User: The target is a DUF7793 domain-containing protein from Saprospira, possibly a single domain of it: MEKELMITPIAKLWQLGPKLLRVEYLPVVTEIEKIDAHFALLTEHFGKELYMLVDIRQVRSANAKARRHIAKNNDVTAAAAIIVNNGPSAIIGNFFLRFDGPPFPAKLFTQEEKALNWLNKQN
The starting antibody Fv is: VH: EVQLVQSGAEVKKPGSSVKVSCKASGGIFLDLAFSWVRQAPGQGLEWMGVILPLDGDADYAQKFQGRVTITADESTSTAYMELSSLRSEDTAVYYCARIDLGVEDDEKEYWGQGTLVTVSS VL: NFMLTQPHSVSESPGKTVTISCTRSSGNIGIHYVQWYQQRPGSAPTTVIYRDDKRLSGVPDRFSGSIDSSSNSASLTISGLKTEDEADYYCQSVDSSTSDFVFGGGTKLTVL

A model of the two together, with the target as the first chain:
Amino acid sequence: MEKELMITPIAKLWQLGPKLLRVEYLPVVTEIEKIDAHFALLTEHFGKELYMLVDIRQVRSANAKARRHIAKNNDVTAAAAIIVNNGPSAIIGNFFLRFDGPPFPAKLFTQEEKALNWLNKQN
Amino acid sequence: EVQLVQSGAEVKKPGSSVKVSCKASGGIFLDLAFSWVRQAPGQGLEWMGVILPLDGDADYAQKFQGRVTITADESTSTAYMELSSLRSEDTAVYYCARIDLGVEDDEKEYWGQGTLVTVSS
Amino acid sequence: NFMLTQPHSVSESPGKTVTISCTRSSGNIGIHYVQWYQQRPGSAPTTVIYRDDKRLSGVPDRFSGSIDSSSNSASLTISGLKTEDEADYYCQSVDSSTSDFVFGGGTKLTVL
């Protein structure tokens, strides 16, 4: 059974391995200061070159400024597997990968097991 | 069937503004993204910006930052691009592209017919 | 901060195969999705390939996209070339530092 490791201003985190995190984003991701605090916490506790299993299924809103900020300022991520469902999360996830252009390998999945398998192959 | 219709051609004077519309038919409006691209006569494609109406804000190409405003109106299923402080080099065909976002098997893309904007004295 | 370089023109005979290259000047082409657009004379562009290698619905399977990390390039390959394939072709990727969409300069395909 996984235990919640910590809560940042925008997400809940679990550590699945030394450089492997599970990240569950909260429903609204719009505030730049909260995004900065989140990445500062990741750097402080885990360093950089992290492999991220990212669950955005709860996300309902992430404005353009926030998405661009994450794409440009997420310097801790080596690769991300992004878990979505058939709702706002798929729309936001697809837009993020296509238009915001994060500087690390990233792919969308509807199944967490497939997401983790892909992510492990990136390591 | 037509899924995206743009407003008609316009002739504008330097220093004025133009607002081009892009009306989507069918689909769920909040599932769409709208990308704006222009093409000067005899030239290639140039990206201007994109909007995701679901979250309301637009991204703009650096070249157009401060002169372009991209908006969306859910009640009319229409996206808009407004370019201000027009110059002769803004003479181009302006295209919108509608992207029906989805997971892997559902993504579809449609381009509008283009809107010629001529900037002349 | 980068360019996508395409040959200005290519030509090939009907029934043959043509490949249009798209070379990224800096940054790893394999990280960001590449799209390919077709534009026939006097017409709006249409998207033929998205997310590197996926065909949009209605695009013939003789169109294919690929990425070559060793040359930092993308390619659009058209097999069984038809006269209706005569068009301009543009690749596109994203600049992660600015989020700008960057188009290649375009390639005019002539079918002789």
């Amino acid at each position: 059974m996984e235990k919640e490791l910590m809560i940042t201003p925008i997400a809940k985190l679990w550590q699945l391995g030394p450089k492997l995190l599970r990240v569950e984003y909260l429903p609204v991701v719009t505030e730049i200061e909260k995004i900065d605090a989140h990445f500062a916490l990741l750097t402080e506790h885990f360093g950089k070159e992290l492999y991220m299993l990212v669950d955005i299924r709860q996300v309902r809103s992430a404005n353009a400024k926030a998405r661009r900020h994450i794409a440009k300022n997420n310097d801790v991520t080596a690769a991300a597997a992004i878990i979505v469902n058939n709702g706002p999360s798929a729309i936001i996830g697809n837009f993020f990968l296509r238009f915001d252009g994060p500087p690390f390998p990233a792919k969308l999945f509807t199944q967490e097991e497939k997401a983790l398998n892909w992510l492990n192959k990136q390591n | 069937e037509v899924q995206l219709v743009q407003s008609g051609a316009e002739v504008k004077k330097p220093g004025s503004s133009v607002k081009v519309s892009c009306k989507a038919s069918g689909g769920i409006f909040l599932d769409l993204a709208f990308s704006w691209v222009r093409q000067a006569p005899g030239q290639g494609l140039e990206w201007m910006g994109v909007i995701l109406p679901l979250d309301g804000d637009a991204d703009y190409a650096q070249k157009f930052q401060g002169r372009v405003t991209i908006t969306a109106d859910e009640s009319t299923s229409t996206a808009y691009m407004e370019l201000s402080s027009l110059r002769s080099e803004d003479t181009a065909v302006y295209y919108c592209a509608r992207i029906d976002l989805g997971v892997e098997d559902d993504e579809k893309e449609y381009w509008g017919q283009g809107t010629l904007v001529t900037v002349s004295s | 901060n980068f360019m996508l370089t395409q040959p200005h023109s290519v030509s090939e005979s009907p029934g043959k195969t043509v490949t249009i290259s798209c070379t990224r000047s800096s940054g790893n082409i394999g990280i960001h999705y590449v799209q390919w657009y077709q534009q026939r004379p006097g017409s709006a562009p249409t998207t033929v390939i998205y997310r590197d290698d996926k065909r949009l619905s209605g695009v013939p399977d003789r169109f294919s996209g690929s990425i070559d990390s060793s040359s930092n390039s993308a390619s659009l390959t058209i097999s069984g070339l038809k006269t209706e394939d005569e068009a301009d072709y543009y690749c596109q990727s994203v600049d992660s530092s600015t989020s700008d969409f960057v188009f290649g300069g375009g390639t005019k395909l002539t079918v002789l």
Where do they meet?

Reply: The structures are models, and every effect on binding described here is calculated rather than measured. Numbering runs sequentially along each chain.

Heavy-chain loops cover a hydrophobic helical face formed by target Ile91, Phe95 and Phe99. Around it, heavy-chain Asp55 and Asp59 form salt bridges with target Arg67 and Arg68 respectively, while heavy-chain Glu107 and Glu109 pair with target Arg98. The light chain lies against the target loop around Gly101 and Pro103. This design is our initial reference.

User: What does heavy-chain Ala58Asp do?

Reply: Predicted binding is greatly reduced. The CDR-H2 alanine only grazes target Ala64, and the mutant cannot be placed reliably on the target. Another acid between heavy-chain Asp57 and Asp59 might disturb the loop, but no contacts establish that. The reference stays.

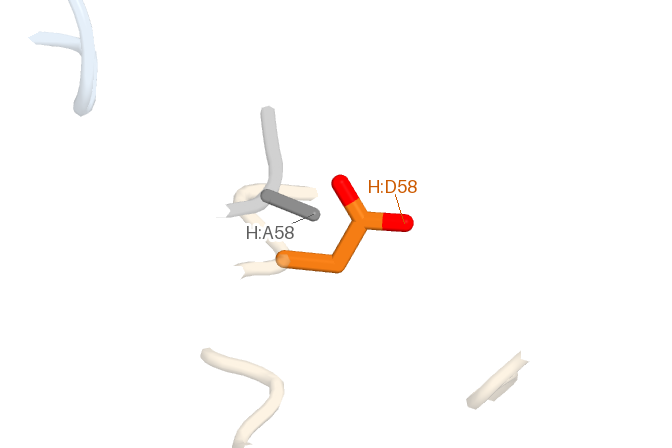
Heavy-chain Ala58Asp is shown with the old side chain gray and the new one orange; target residues, blue in close-ups, are too distant to appear. Each close-up shows one of several predicted models, with close polar atoms joined by dashes; some don't hold up in repeat predictions, and the text doesn't count them.

User: And heavy-chain Val103Asp?

Reply: The modelled interaction gets stronger, making this the reference. The CDR-H3 valine rests on target Thr110, whereas aspartate merely brushes target Asn94. The backbone hydrogen bond to that asparagine moves from heavy-chain Gly102 to Leu101, and light-chain hydrogen bonds rearrange too. The loop may settle differently, since the aspartate's own contacts do not explain the gain.

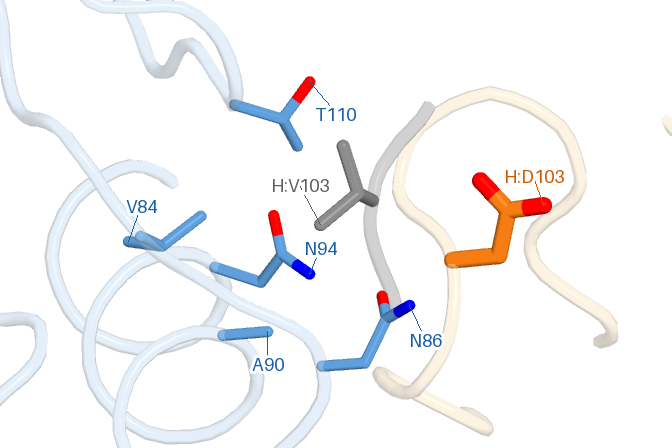
Heavy-chain Val103Asp is shown near target Asn94 and Thr110.

User: How does heavy-chain Asp31Tyr fare?

Reply: Predicted binding is essentially unchanged, so the reference keeps aspartate. Both side chains lie against target Ile91 from CDR-H1, and the larger ring finds no additional partner.

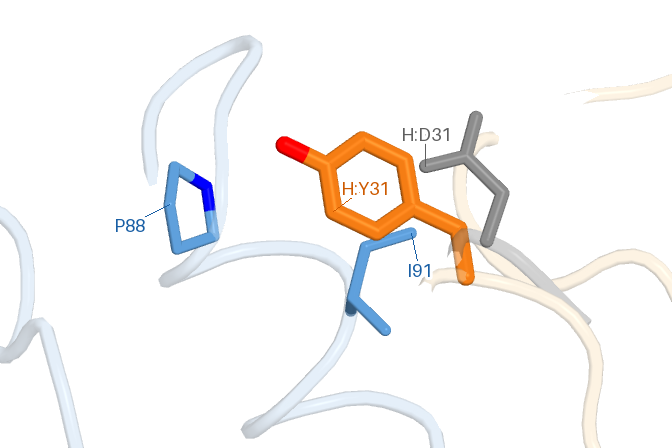
Heavy-chain Asp31Tyr appears beside target Pro88 and Ile91.

User: What about light-chain Phe101Gln?

Reply: It outperforms the reference in silico and is carried forward. The CDR-L3 phenylalanine packs against target Phe99. Glutamine preserves that contact and adds a hydrogen bond to the same residue's backbone. An amide can satisfy a backbone polar group as a phenyl ring cannot, which plausibly explains the gain, though neighbouring contacts also shift.

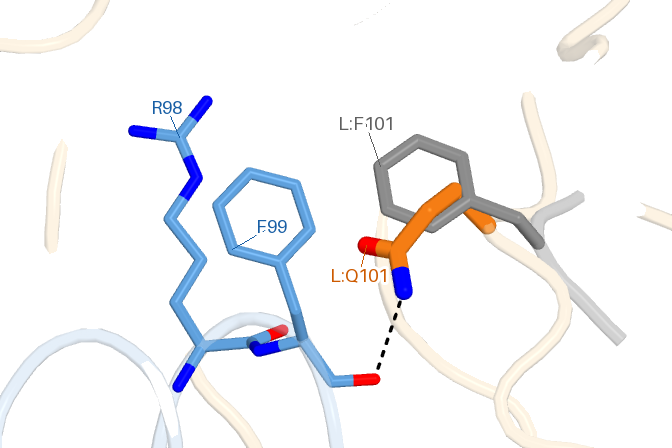
Light-chain Phe101Gln is drawn with target Arg98 and Phe99.

User: What happens with heavy-chain Ala58Leu + Leu101Thr + Glu104Ser and light-chain Ser96Phe together?

Reply: Predicted affinity is much lower, and none is kept. At heavy-chain 101, threonine still touches target Ile91 and Asn94 but loses leucine's reach to Phe95. Heavy-chain Ser104 gives up glutamate's faint contacts, while heavy-chain Leu58 gains a backbone hydrogen bond to target Arg68. Light-chain Phe96 spreads beyond target Pro103 to Ala71, Lys72, Gly101 and Pro102.

More contact therefore need not help. Poorer coverage of target Phe95 could contribute, but this round isolates no mutation.

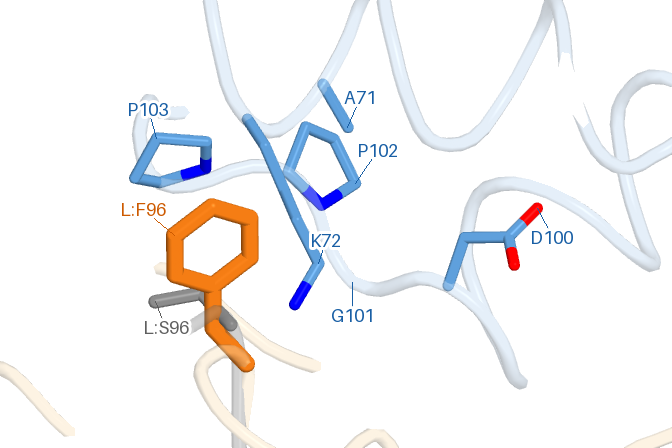
Light-chain Ser96Phe is shown among target Ala71, Lys72 and Asp100 through Pro103.

User: What does light-chain Ile31Ser do?

Reply: The modelled interaction gets weaker, so isoleucine stays. From CDR-L1 it spans target Pro103, Phe104 and Pro105, while serine reaches only Pro105. A small polar side chain probably covers these nonpolar rings too poorly.

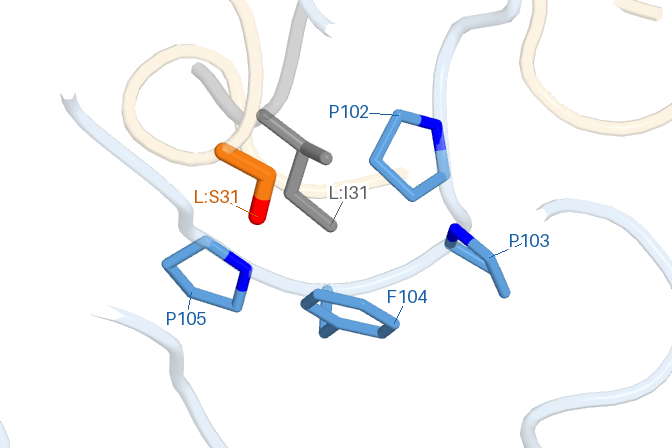
Light-chain Ile31Ser faces target Pro102 through Pro105.

User: And light-chain Tyr33Trp?

Reply: Predicted affinity is about the same, and the reference stands. The CDR-L1 tyrosine contacts target Leu97. Tryptophan also reaches target Arg98, without evident benefit.

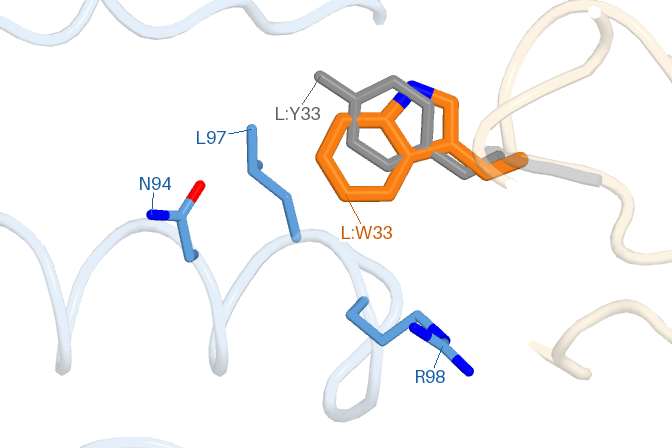
Light-chain Tyr33Trp appears with target Asn94, Leu97 and Arg98.

User: How about heavy-chain Asp105Glu?

Reply: This leaves predicted binding effectively unchanged and is not adopted. Neither acid makes a lasting target contact from this CDR-H3 position, so the extra length presumably has little to act on.

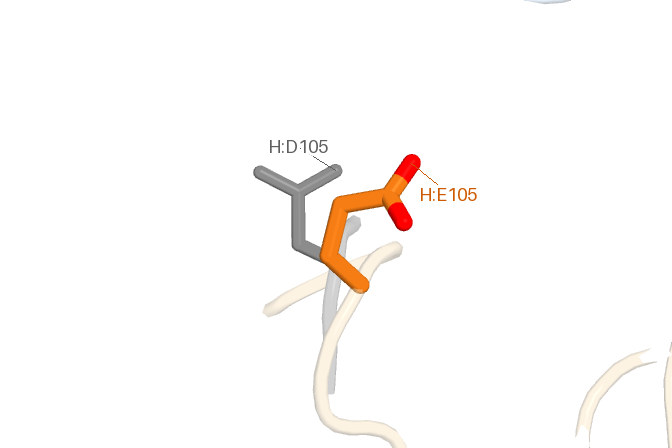
Heavy-chain Asp105Glu is shown with no target residue near enough to draw.

User: What comes of heavy-chain Asp57Ile + Ala58Glu + Ile99Gln with light-chain His32Ile?

Reply: The combination is computed to be highly unfavorable and is dropped. In the reference, heavy-chain Asp57 and Ala58 skim target Ala64, heavy-chain Ile99 leans on target Arg98, and light-chain His32 hydrogen-bonds to the backbone of target Gly101 and Pro102. An isoleucine side chain cannot make those bonds, and heavy-chain 58 again receives an acid. Either could matter, but the mutant has no dependable modelled placement to inspect.

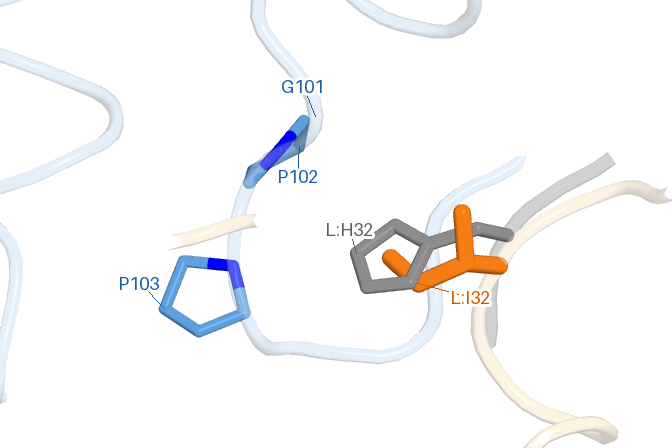
Light-chain His32Ile is overlaid on the earlier design's pose beside target Gly101, Pro102 and Pro103.

User: And heavy-chain Leu30Met with light-chain Ile31Phe + Thr98Arg + Ser99Asn?

Reply: This set underperforms in silico, leaving the reference in place. Light-chain Phe31 covers the same target rings as isoleucine. Heavy-chain Met30 and light-chain Arg98 lose marginal contacts with target Ile91 and Lys72 respectively. Light-chain Asn99 trades serine's hydrogen bond to the backbone of target Asp100 for packing against target Arg68. That trade may cost something, although the effects cannot be separated.

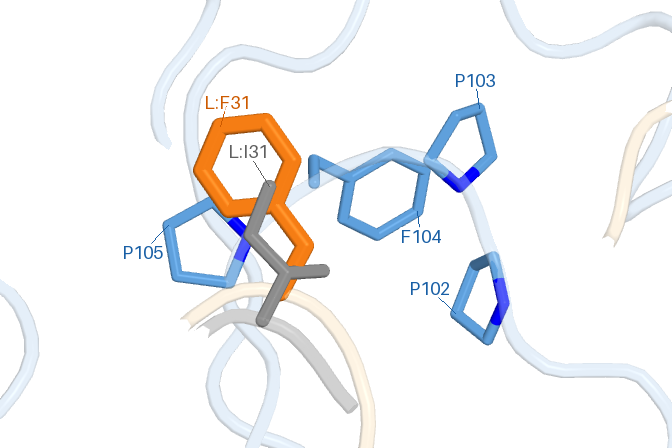
Light-chain Ile31Phe is drawn against target Pro102 through Pro105.

User: What about heavy-chain Asp31Ser + Asp57Glu + Gly102Leu + Glu104Ile?

Reply: Predicted binding is improved, and all four enter the reference. Heavy-chain Ile104 settles onto target Val84, Leu108, Phe109 and Thr110, where glutamate made only glancing contact. Heavy-chain Leu102 packs against target Gly87 and Ile91, a region glycine hardly touched. The longer heavy-chain Glu57 reaches a salt bridge with target Arg68, and heavy-chain Ser31 remains on target Ile91.

Added hydrophobic coverage and charge pairing are both reasonable explanations, but the credit belongs to the group.

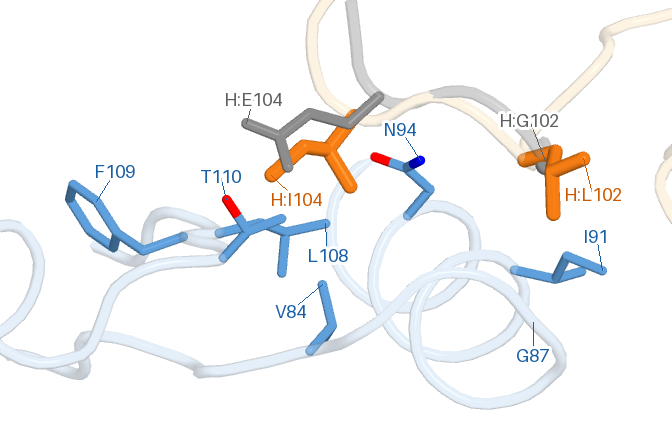
Heavy-chain Gly102Leu + Glu104Ile are shown with target Val84, Gly87, Ile91 and Leu108 through Thr110.

User: How does heavy-chain Leu52Met compare?

Reply: The modelled interaction is about as strong as before, so leucine remains. It already contacts target Ile91 and Phe95 from CDR-H2. Methionine adds target Ile92, but either hydrophobic side chain seems sufficient.

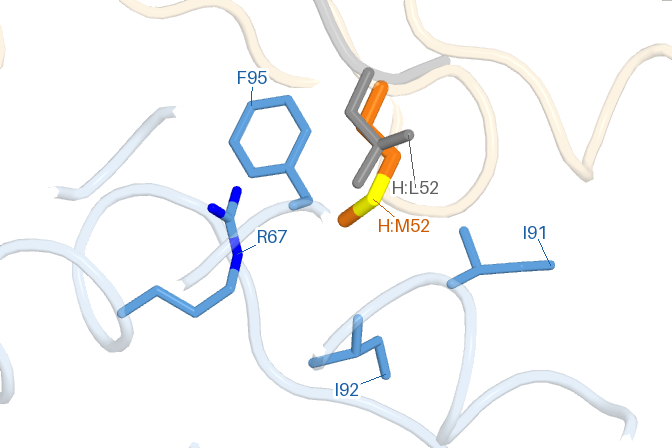
Heavy-chain Leu52Met sits near target Ile91, Ile92 and Phe95.

User: And heavy-chain Leu32Phe + Ile104Val with light-chain His32Asn + Asp52Asn?

Reply: Predicted affinity holds roughly level, and the reference is retained. Heavy-chain Val104 keeps target Leu108 and Thr110, loses Val84 and Phe109, and gains a backbone hydrogen bond to target Asn86. Light-chain Asn32 touches target Gly101 as histidine does and hydrogen-bonds to the backbone of target Pro102. The other mutated positions have no persistent target contact before or after. Each change may be tolerated, or their effects may cancel.

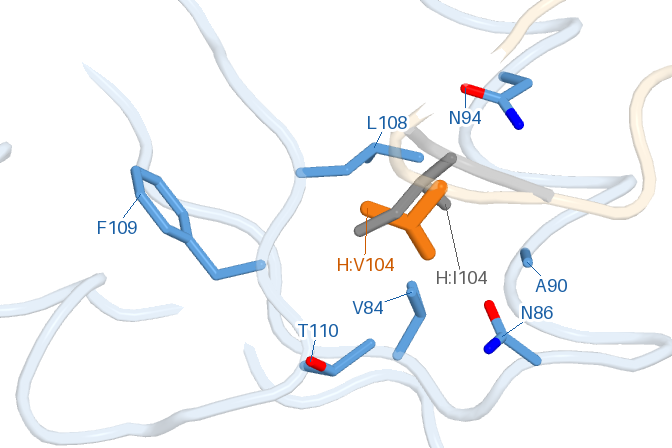
Heavy-chain Ile104Val appears with target Val84, Asn86 and Leu108 through Thr110.

User: What does heavy-chain Ala33Leu + Leu102Tyr + Glu107Leu + Glu109Arg do?

Reply: Predicted binding is sharply reduced, and the set is discarded. The salt bridges to target Arg98 vanish: heavy-chain Leu107 contacts target Asn94 instead, and heavy-chain Arg109 puts a positive charge beside the target arginine. Heavy-chain Leu33 extends from target Phe95 to Phe99, while heavy-chain Tyr102 trades target Ile91 for Asn86 and a backbone hydrogen bond with Gly87. Turning attraction into repulsion is the likeliest cause, although it is not tested alone.

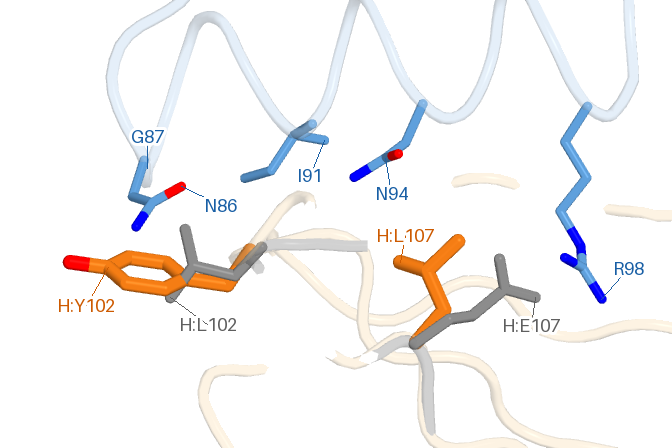
Heavy-chain Leu102Tyr + Glu107Leu are drawn with target Asn86, Gly87, Ile91, Asn94 and Arg98.

User: Which design comes out best overall?

Reply: The one carrying heavy-chain Asp31Ser + Asp57Glu + Gly102Leu + Val103Asp + Glu104Ile and light-chain Phe101Gln. Its predicted affinity is far higher than the starting design's, and its interface is modelled with confidence.

Its sequence is: VH: EVQLVQSGAEVKKPGSSVKVSCKASGGIFLSLAFSWVRQAPGQGLEWMGVILPLDGEADYAQKFQGRVTITADESTSTAYMELSSLRSEDTAVYYCARIDLLDIDDEKEYWGQGTLVTVSS VL: NFMLTQPHSVSESPGKTVTISCTRSSGNIGIHYVQWYQQRPGSAPTTVIYRDDKRLSGVPDRFSGSIDSSSNSASLTISGLKTEDEADYYCQSVDSSTSDQVFGGGTKLTVL

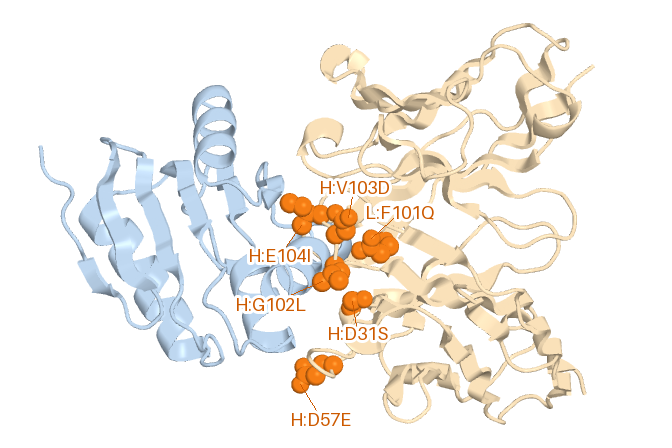
The final complex shows the target in pale blue and the binder in pale orange, with side chains that differ from the start as orange spheres.

User: What does this target want from a binder?

Reply: The predictions favor a hydrophobic centre bordered by acids. Heavy-chain Ala33, Val50, Leu52, Leu54, Ile99 and Leu101 cover target Ile91, Phe95 and Phe99. Aliphatic side chains at heavy-chain 102 and 104, introduced within a group, extend that coverage toward target Gly87 and Leu108. Acids at heavy-chain 55, 57 and 59 meet target Arg67 and Arg68, and those at heavy-chain 107 and 109 meet target Arg98. Aspartate is preferred to valine at heavy-chain 103, for unclear reasons.

On the light chain, the models favor glutamine at 101 to hydrogen-bond with the backbone of target Phe99, and a nonpolar residue such as isoleucine at 31 to cover target Pro103 through Pro105.

They argue against shrinking light-chain Ile31 to serine and against replacing heavy-chain Ala58, especially with an acid. Combined mutations also suggest avoiding a shorter residue at heavy-chain 101 or a positive charge near target Arg98. Simply enlarging a residue already in contact, as at heavy-chain 31 or light-chain 33, brings no predicted gain.